The target is a MOSC domain-containing protein from Planctomycetota.

Target sequence: MLLDTPENLRRTQETPGMYDTLPQQIRIGRVVGIAVRTGPGAPMKELDEVLAATDGGLEGDNPSSPRRGVTLISQPQWTKANEELGSDLPWHTRRANVLVDASSLGDLIGATIALGDVLVRVEGETRPCAVMDAAHAGLLNALKPDCRGGVHGHILAGGRIRIGTEVRRVE

Starting nanobody, numbered sequentially along the chain: QVQLVESGGALVQPGGSLRLSCAASGFTVSGSSMRWYRQAPGKEREWVAGMYGKLGITSYEDSVKGRFTISRDDARNTVYLQMNSLKPEDTAVYYCNVIRSRNYWGQGTQVTVSS

The two are predicted to dock like this:
Amino acid sequence: MLLDTPENLRRTQETPGMYDTLPQQIRIGRVVGIAVRTGPGAPMKELDEVLAATDGGLEGDNPSSPRRGVTLISQPQWTKANEELGSDLPWHTRRANVLVDASSLGDLIGATIALGDVLVRVEGETRPCAVMDAAHAGLLNALKPDCRGGVHGHILAGGRIRIGTEVRRVE
Amino acid sequence: QVQLVESGGALVQPGGSLRLSCAASGFTVSGSSMRWYRQAPGKEREWVAGMYGKLGITSYEDSVKGRFTISRDDARNTVYLQMNSLKPEDTAVYYCNVIRSRNYWGQGTQVTVSS
Repeated sequence: MLLDTPENLRRTQETPGMYDTLPQQIRIGRVVGIAVRTGPGAPMKELDEVLAATDGGLEGDNPSSPRRGVTLISQPQWTKANEELGSDLPWHTRRANVLVDASSLGDLIGATIALGDVLVRVEGETRPCAVMDAAHAGLLNALKPDCRGGVHGHILAGGRIRIGTEVRRVE
Repeated sequence: QVQLVESGGALVQPGGSLRLSCAASGFTVSGSSMRWYRQAPGKEREWVAGMYGKLGITSYEDSVKGRFTISRDDARNTVYLQMNSLKPEDTAVYYCNVIRSRNYWGQGTQVTVSS
């Protein structure tokens, strides 16, 4: 078990290689939903698992760039947006890839997270646009506070993501 | 308003079969992504099977593939889990699930596989 000291080990060689020493990891939550885009404006396709490509996107998805290889939203924050609107919209109305049961995701911007064996550098907030109001009046503004629109990231190491996959902050 | 009610759990011998039901209200199961989970004593709740979208594409956790079948009856707004070739490790409380604005769960139904 690693010590609780929050210190990342670097590639500097003072001890055995980096593969023998893991950085401190904090459990964030679990993957509870997976969806991919089937085309521009087309309905989302929900999945039980998906392959993530290093420096790319999710299989079957259409990411705009590697910087936005995957998008994530918080299930509790989605709930809160709907409570404010008096609605009960399916989570993939947001058109995001991964639903996580973590209370919020905004503090992860700039960090690296692990979705099981998949590593993602969280690059920024996925800001909602006018398409959200087309889906439901008021949804755009309900998603603006507290990074409710979710976050996007660059897939640093690919692999398979499944429902139930643990999400951890690595660095 | 959204409600999921599971039923059909029972005590069965190894090798037996059971059919679980999940009666849904407050939304339509057709077009939704419906899932079954289970929770064994002392373990975390784990995903078992899913039926996704209007086409009803199904998916299964590896240990149940070929033994369990998820299905639905759109007219009765009900989802089923047919469990065959039951093993002691299938012993758990089984839950029906849908994610909308919230992560909705039923109360669960106990399945016990024991001689």

All structures and outcomes here are computed rather than measured, with each predicted complex scored at its binding interface.

## Design 1: Tyr104Asn

Tyr104Asn in the binder's CDR3 is predicted to be very harmful. Tyr104 packs against target Asp88 and hydrogen-bonds to it, whereas the variant cannot be placed reliably on the target. Asparagine can also form hydrogen bonds, but probably lacks the reach and broad face of the ring. The starting sequence remains the parent.

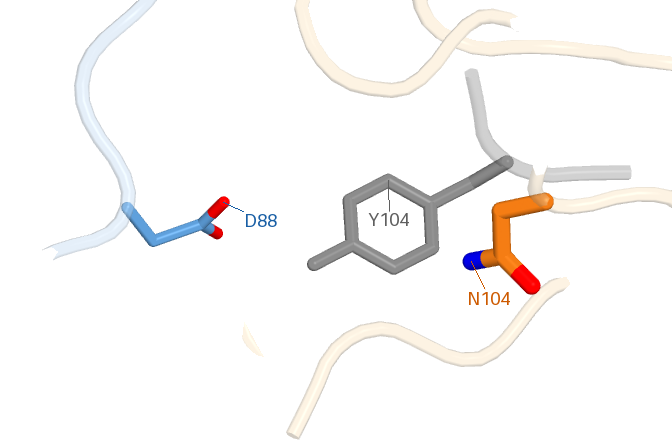
Tyr104Asn overlaid on the parent's pose near target Asp88, with the old side chain gray, the new one orange and target residues blue. Throughout, dashed lines are the polar contacts of just the one model drawn; the text goes by what most predictions agree on, which may be fewer bonds.

## Design 2: Tyr52His + Arg100Phe

With Tyr52His + Arg100Phe, the modelled interface improves greatly. In CDR2, Tyr52 lies against target Glu46, Leu47 and Asp48; the smaller His52 packs on Asp48 and adds a hydrogen bond to it.

In CDR3, Phe100 gives up arginine's salt bridge and hydrogen bond with target Asp88 and its backbone bond to target Trp78. It still rests on target Asp88 and Pro90, and now pairs backbone to backbone with target Trp91. Elsewhere, binder Asp62 gains a salt bridge to target Arg162, and binder Asn103 a hydrogen bond to target Gln75. The credit cannot be divided between the substitutions, and both pass into the new parent.

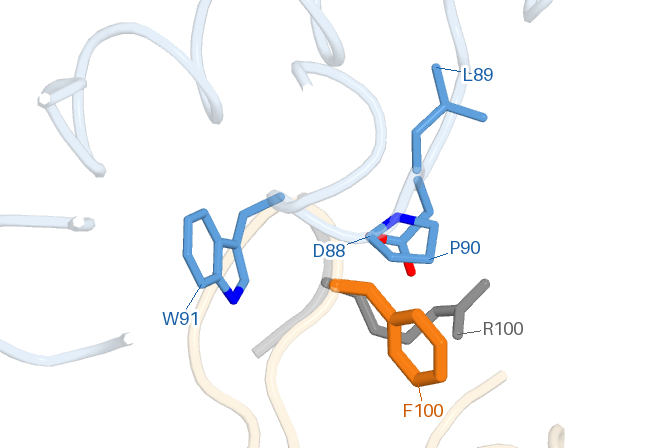
Arg100Phe beside target Asp88, Leu89, Pro90 and Trp91.

## Design 3: His52Tyr + Asn103Asp

His52Tyr + Asn103Asp is far inferior by the score, and its placement is uncertain. It alters the binder residues that hydrogen-bond to target Asp48 and Gln75. Tyrosine at 52 is compatible with docking in the starting design, so the new negative charge at 103 is a suspect, though neither change is isolated. The parent is kept.

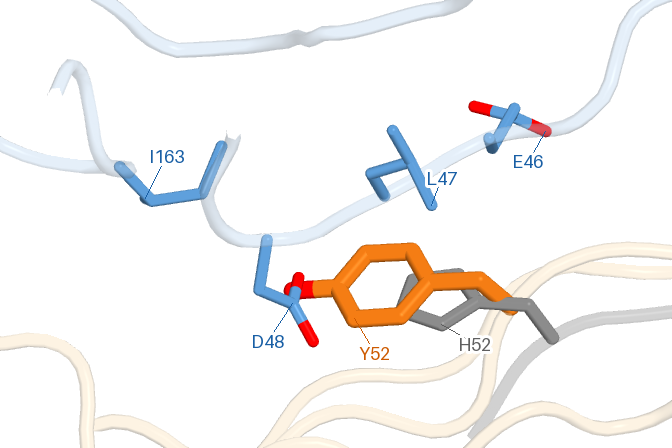
His52Tyr overlaid on the parent's pose near target Glu46, Leu47, Asp48 and Ile163.

## Design 4: His52Phe + Ser101Thr

For His52Phe + Ser101Thr, predicted affinity is much lower, and no dependable complex emerges. Phenylalanine cannot make histidine's hydrogen bond to target Asp48. In CDR3, Ser101 packs against target Asn82 and Asp88, hydrogen-bonds to Asp88, and uses its backbone to bond with target Thr79, Asp88 and Leu89. Threonine keeps the hydroxyl, but its extra methyl may crowd this spot. Either change could be responsible, and neither is retained.

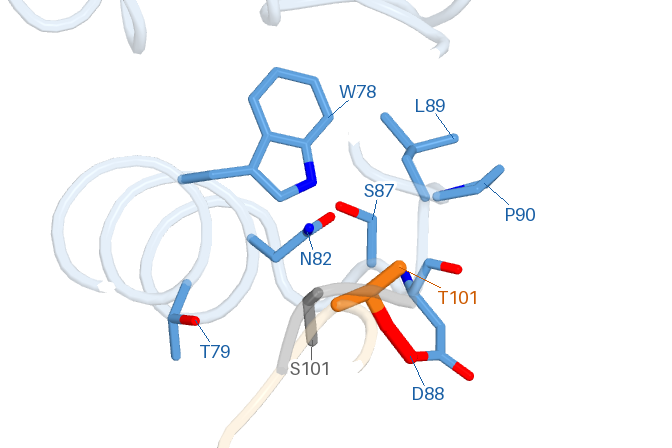
Ser101Thr among target Thr79, Asn82, Asp88 and Leu89.

## Design 5: Ser59Tyr + Asn103Lys

The modelled interface deteriorates sharply with Ser59Tyr + Asn103Lys. In the parent, CDR2 Ser59 sits against target Asp48 and hydrogen-bonds to it, while Asn103 bonds to target Gln75. Both replacements are longer and may overshoot these partners, but the variant's position is too uncertain to tell. The parent stands.

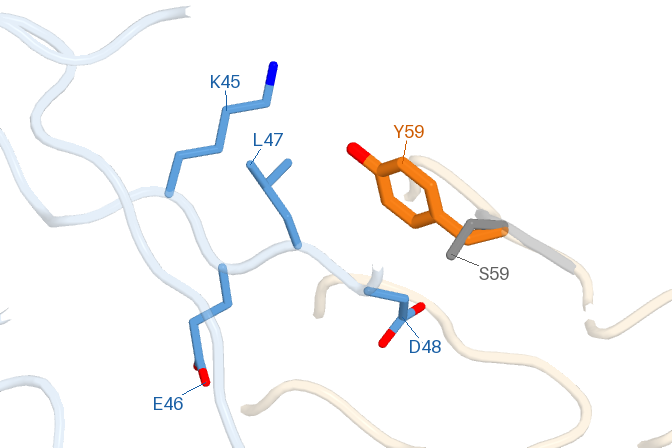
Ser59Tyr overlaid on the parent's pose beside target Lys45 to Asp48.

## Design 6: Ile57Asp

Ile57Asp in CDR2 is predicted to be helpful. Isoleucine only grazes target Lys45, whereas aspartate forms a salt bridge with it. The gain plausibly comes from giving the lysine an opposite charge in place of a little-used hydrophobic group. This design becomes the parent.

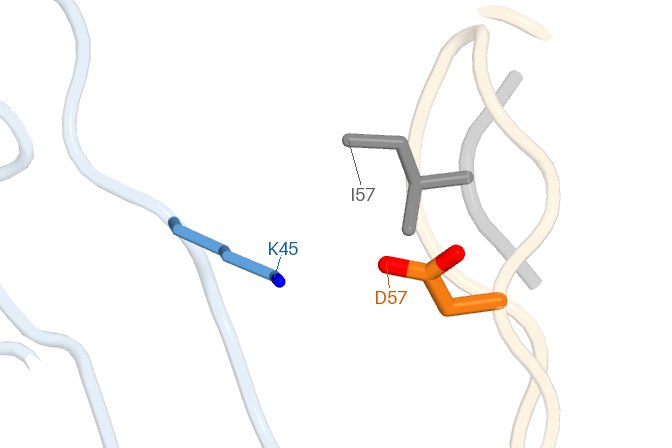
Ile57Asp next to target Lys45.

## Design 7: Arg35Ile

Predicted affinity is far lower with Arg35Ile, which is dropped. CDR1 Arg35 forms a salt bridge with target Asp48, hydrogen-bonds to the backbone of target Leu47 and packs against target Ile163. A short, nonpolar side chain can supply neither polar interaction, which may be why the variant finds no convincing docking position.

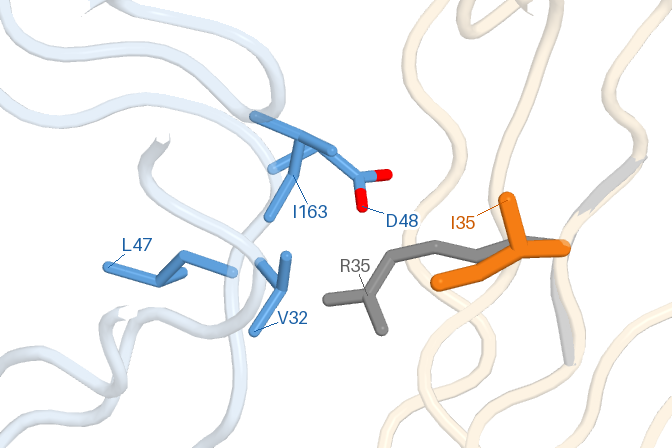
Arg35Ile overlaid on the parent's pose near target Val32, Leu47, Asp48 and Ile163.

## Design 8: Gly50His

Gly50His in CDR2 is markedly inferior by the score. Glycine makes only glancing contact with target Asp48, while histidine hydrogen-bonds to it and packs against both it and target Glu46.

The neighbours rearrange, however. Binder His52 leaves Asp48 and bonds to the Glu46 backbone. Binder Arg35 gains a salt bridge to Glu46 but loses its bond to the target Leu47 backbone, and binder Leu55 settles against target Lys45. The added bulk seems to displace better interactions than it creates, and the parent keeps glycine.

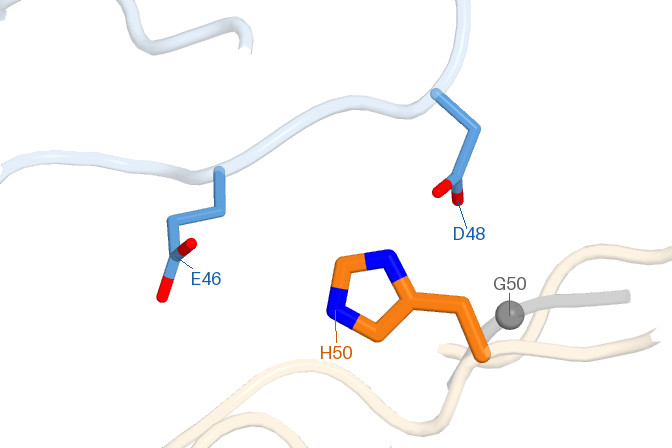
Gly50His beside target Glu46 and Asp48.

## Design 9: His52Ala

With His52Ala, the modelled interface deteriorates severely. In the current parent, His52 packs on target Glu46 and Asp48 and hydrogen-bonds to Asp48; alanine touches only target Leu47. Binder Arg35 also loses its bond to the Leu47 backbone, suggesting that histidine both engages the acidic loop and helps hold it in register. Histidine stays.

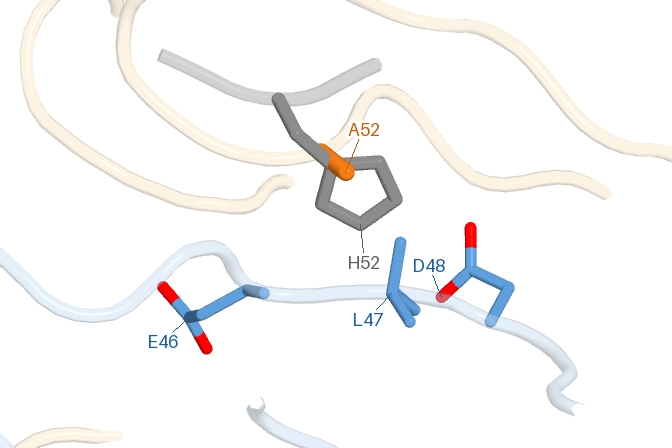
His52Ala near target Glu46, Leu47 and Asp48.

## Design 10: Asp57Trp + Ser101Lys

Asp57Trp + Ser101Lys is predicted to be strongly harmful and is not carried forward. Tryptophan removes the charge that pairs with target Lys45, and lysine puts a long chain where serine nestles against target Asn82 and Asp88. With no trustworthy model of the complex, their effects cannot be separated.

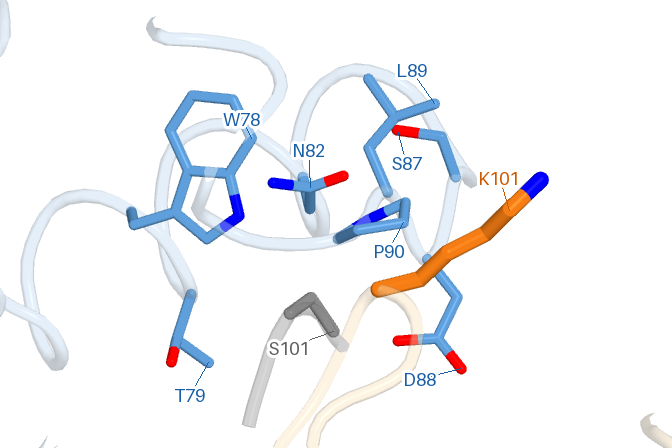
Ser101Lys overlaid on the parent's pose among target Thr79, Asn82, Asp88 and Leu89.

## Design 11: Ile99Ser + Asn103Trp

The CDR3 pair Ile99Ser + Asn103Trp gives much lower predicted affinity. Ile99 packs against target Trp91 and Leu99, whereas serine makes no lasting contact. Trp103 preserves the hydrogen bond to target Gln75 and adds packing against it and target Val32.

Meanwhile, binder Ser33 loses its packing on target Glu46, and binder Arg35 and Phe100 lose their bonds to the backbones of target Leu47 and Trp91, respectively. Vacating the hydrophobic patch is a plausible cause, although the bulky tryptophan could also shift the binder. The parent is unchanged.

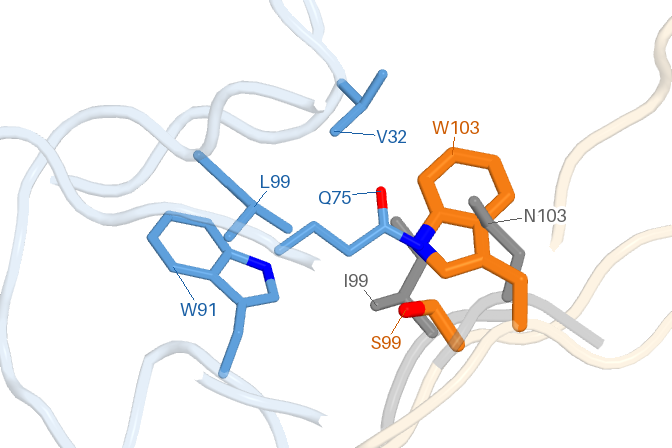
Ile99Ser + Asn103Trp with target Val32, Gln75, Trp91 and Leu99.

## Design 12: Ile99Trp + Ser101Asp

Ile99Trp + Ser101Asp is greatly inferior by the score, with no well-defined binding mode. Tryptophan may be too large for isoleucine's place against target Trp91 and Leu99, and aspartate would bring a like charge close to target Asp88. Either could be at fault, and both are discarded.

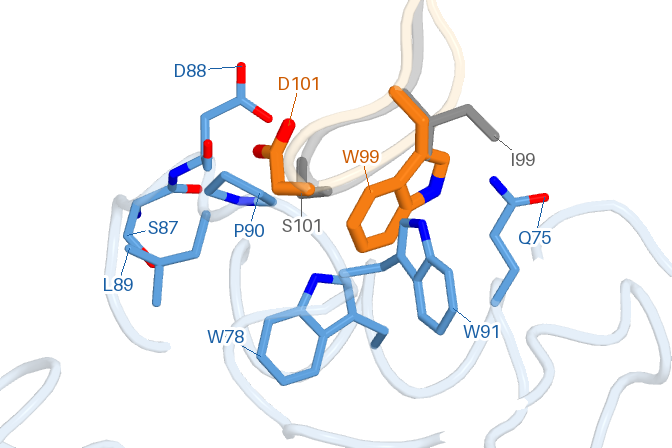
Ile99Trp + Ser101Asp overlaid on the parent's pose near target Trp78, Asp88 and Trp91.

## Design 13: Ser101Arg

Ser101Arg alone is predicted to be very harmful, so serine is retained. Arginine might seem a natural partner for target Asp88, yet serine's close network of hydrogen bonds gives way to an unresolved placement. Threonine, lysine and aspartate also appear here only in much poorer designs, albeit with other changes. This suggests that size matters more than charge at 101.

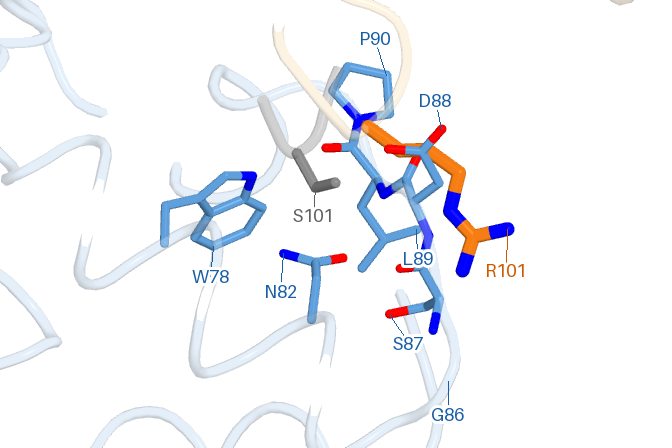
Ser101Arg overlaid on the parent's pose near target Asn82, Asp88 and Leu89.

## Design 14: Phe100Asn

Phe100Asn is predicted to be harmless, scoring about level with the parent. Asparagine loses the packing on target Pro90, keeps the Asp88 contact and backbone pairing with target Trp91, and adds a backbone bond to target Trp78. Binder Tyr37 and Ile99 gain packing on target Ile163 and Val32, respectively, while binder Asn103 loses its bond to target Gln75. These exchanges seem to cancel, so the ring appears dispensable. Without a clear gain, Phe100 stays.

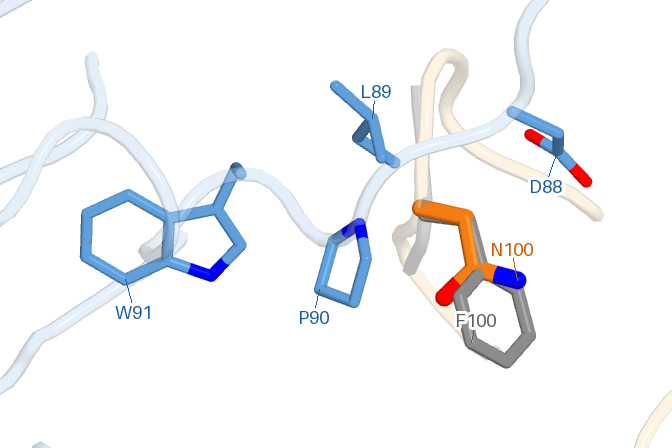
Phe100Asn beside target Asp88, Leu89, Pro90 and Trp91.

## Design 15: Arg35His

Under Arg35His, the modelled interface deteriorates greatly, and the parent is kept. Histidine hydrogen-bonds to target Asp48 but lacks arginine's salt bridge and its contacts with target Leu47 and Ile163. Binder Ser33 also stops packing on target Glu46. Taken with the isoleucine result, this points to a need for both length and positive charge.

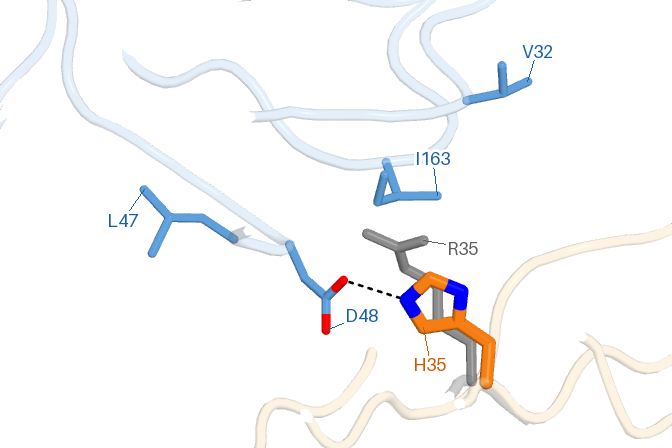
Arg35His near target Val32, Leu47, Asp48 and Ile163.

## What the predictions favor

The best is design 6, carrying Tyr52His + Ile57Asp + Arg100Phe. It is far superior to the start by the score, and its interface is modelled with confidence.

Final sequence: QVQLVESGGALVQPGGSLRLSCAASGFTVSGSSMRWYRQAPGKEREWVAGMHGKLGDTSYEDSVKGRFTISRDDARNTVYLQMNSLKPEDTAVYYCNVIFSRNYWGQGTQVTVSS

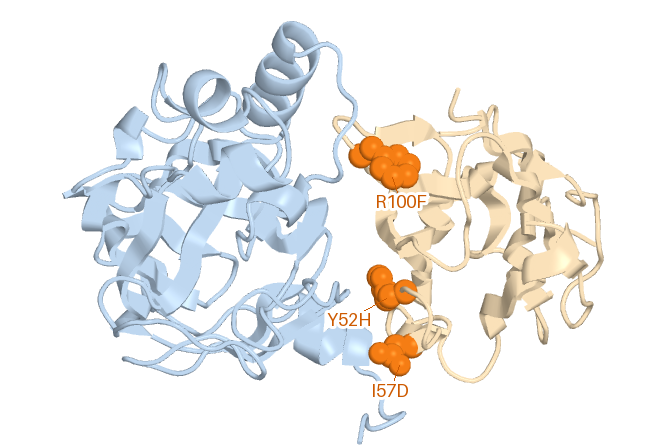
The final complex, with the target pale blue, the binder pale orange and the substituted side chains as orange spheres.

At the target loop from Lys45 to Asp48, the predictions favor a long, positive Arg35, hydrogen-bonding His52 and Ser59 around Asp48, and an acid at binder position 57 facing Lys45. Gly50 appears to leave this network room. Binder Ser33 bonds to target Glu46, Trp47 packs on target Asp48 and Ile163, and Glu44 and Asp62 pair with target Arg30 and Arg162, though these positions are untested.

In CDR3, they favor a small Ser101 and an aromatic Tyr104 against target Asp88. Hydrophobic Ile99 covers target Trp91 and Leu99, Arg102 pairs with target Glu83, and Asn103 bonds to target Gln75, although none is varied alone. Position 100 accepts phenylalanine or asparagine, both keeping the backbone bond to target Trp91.

The predictions argue against shortening binder residues 35, 52 or 104, and against adding bulk at 50 or 101, even when the new side chain offers an attractive charge or hydrogen bond.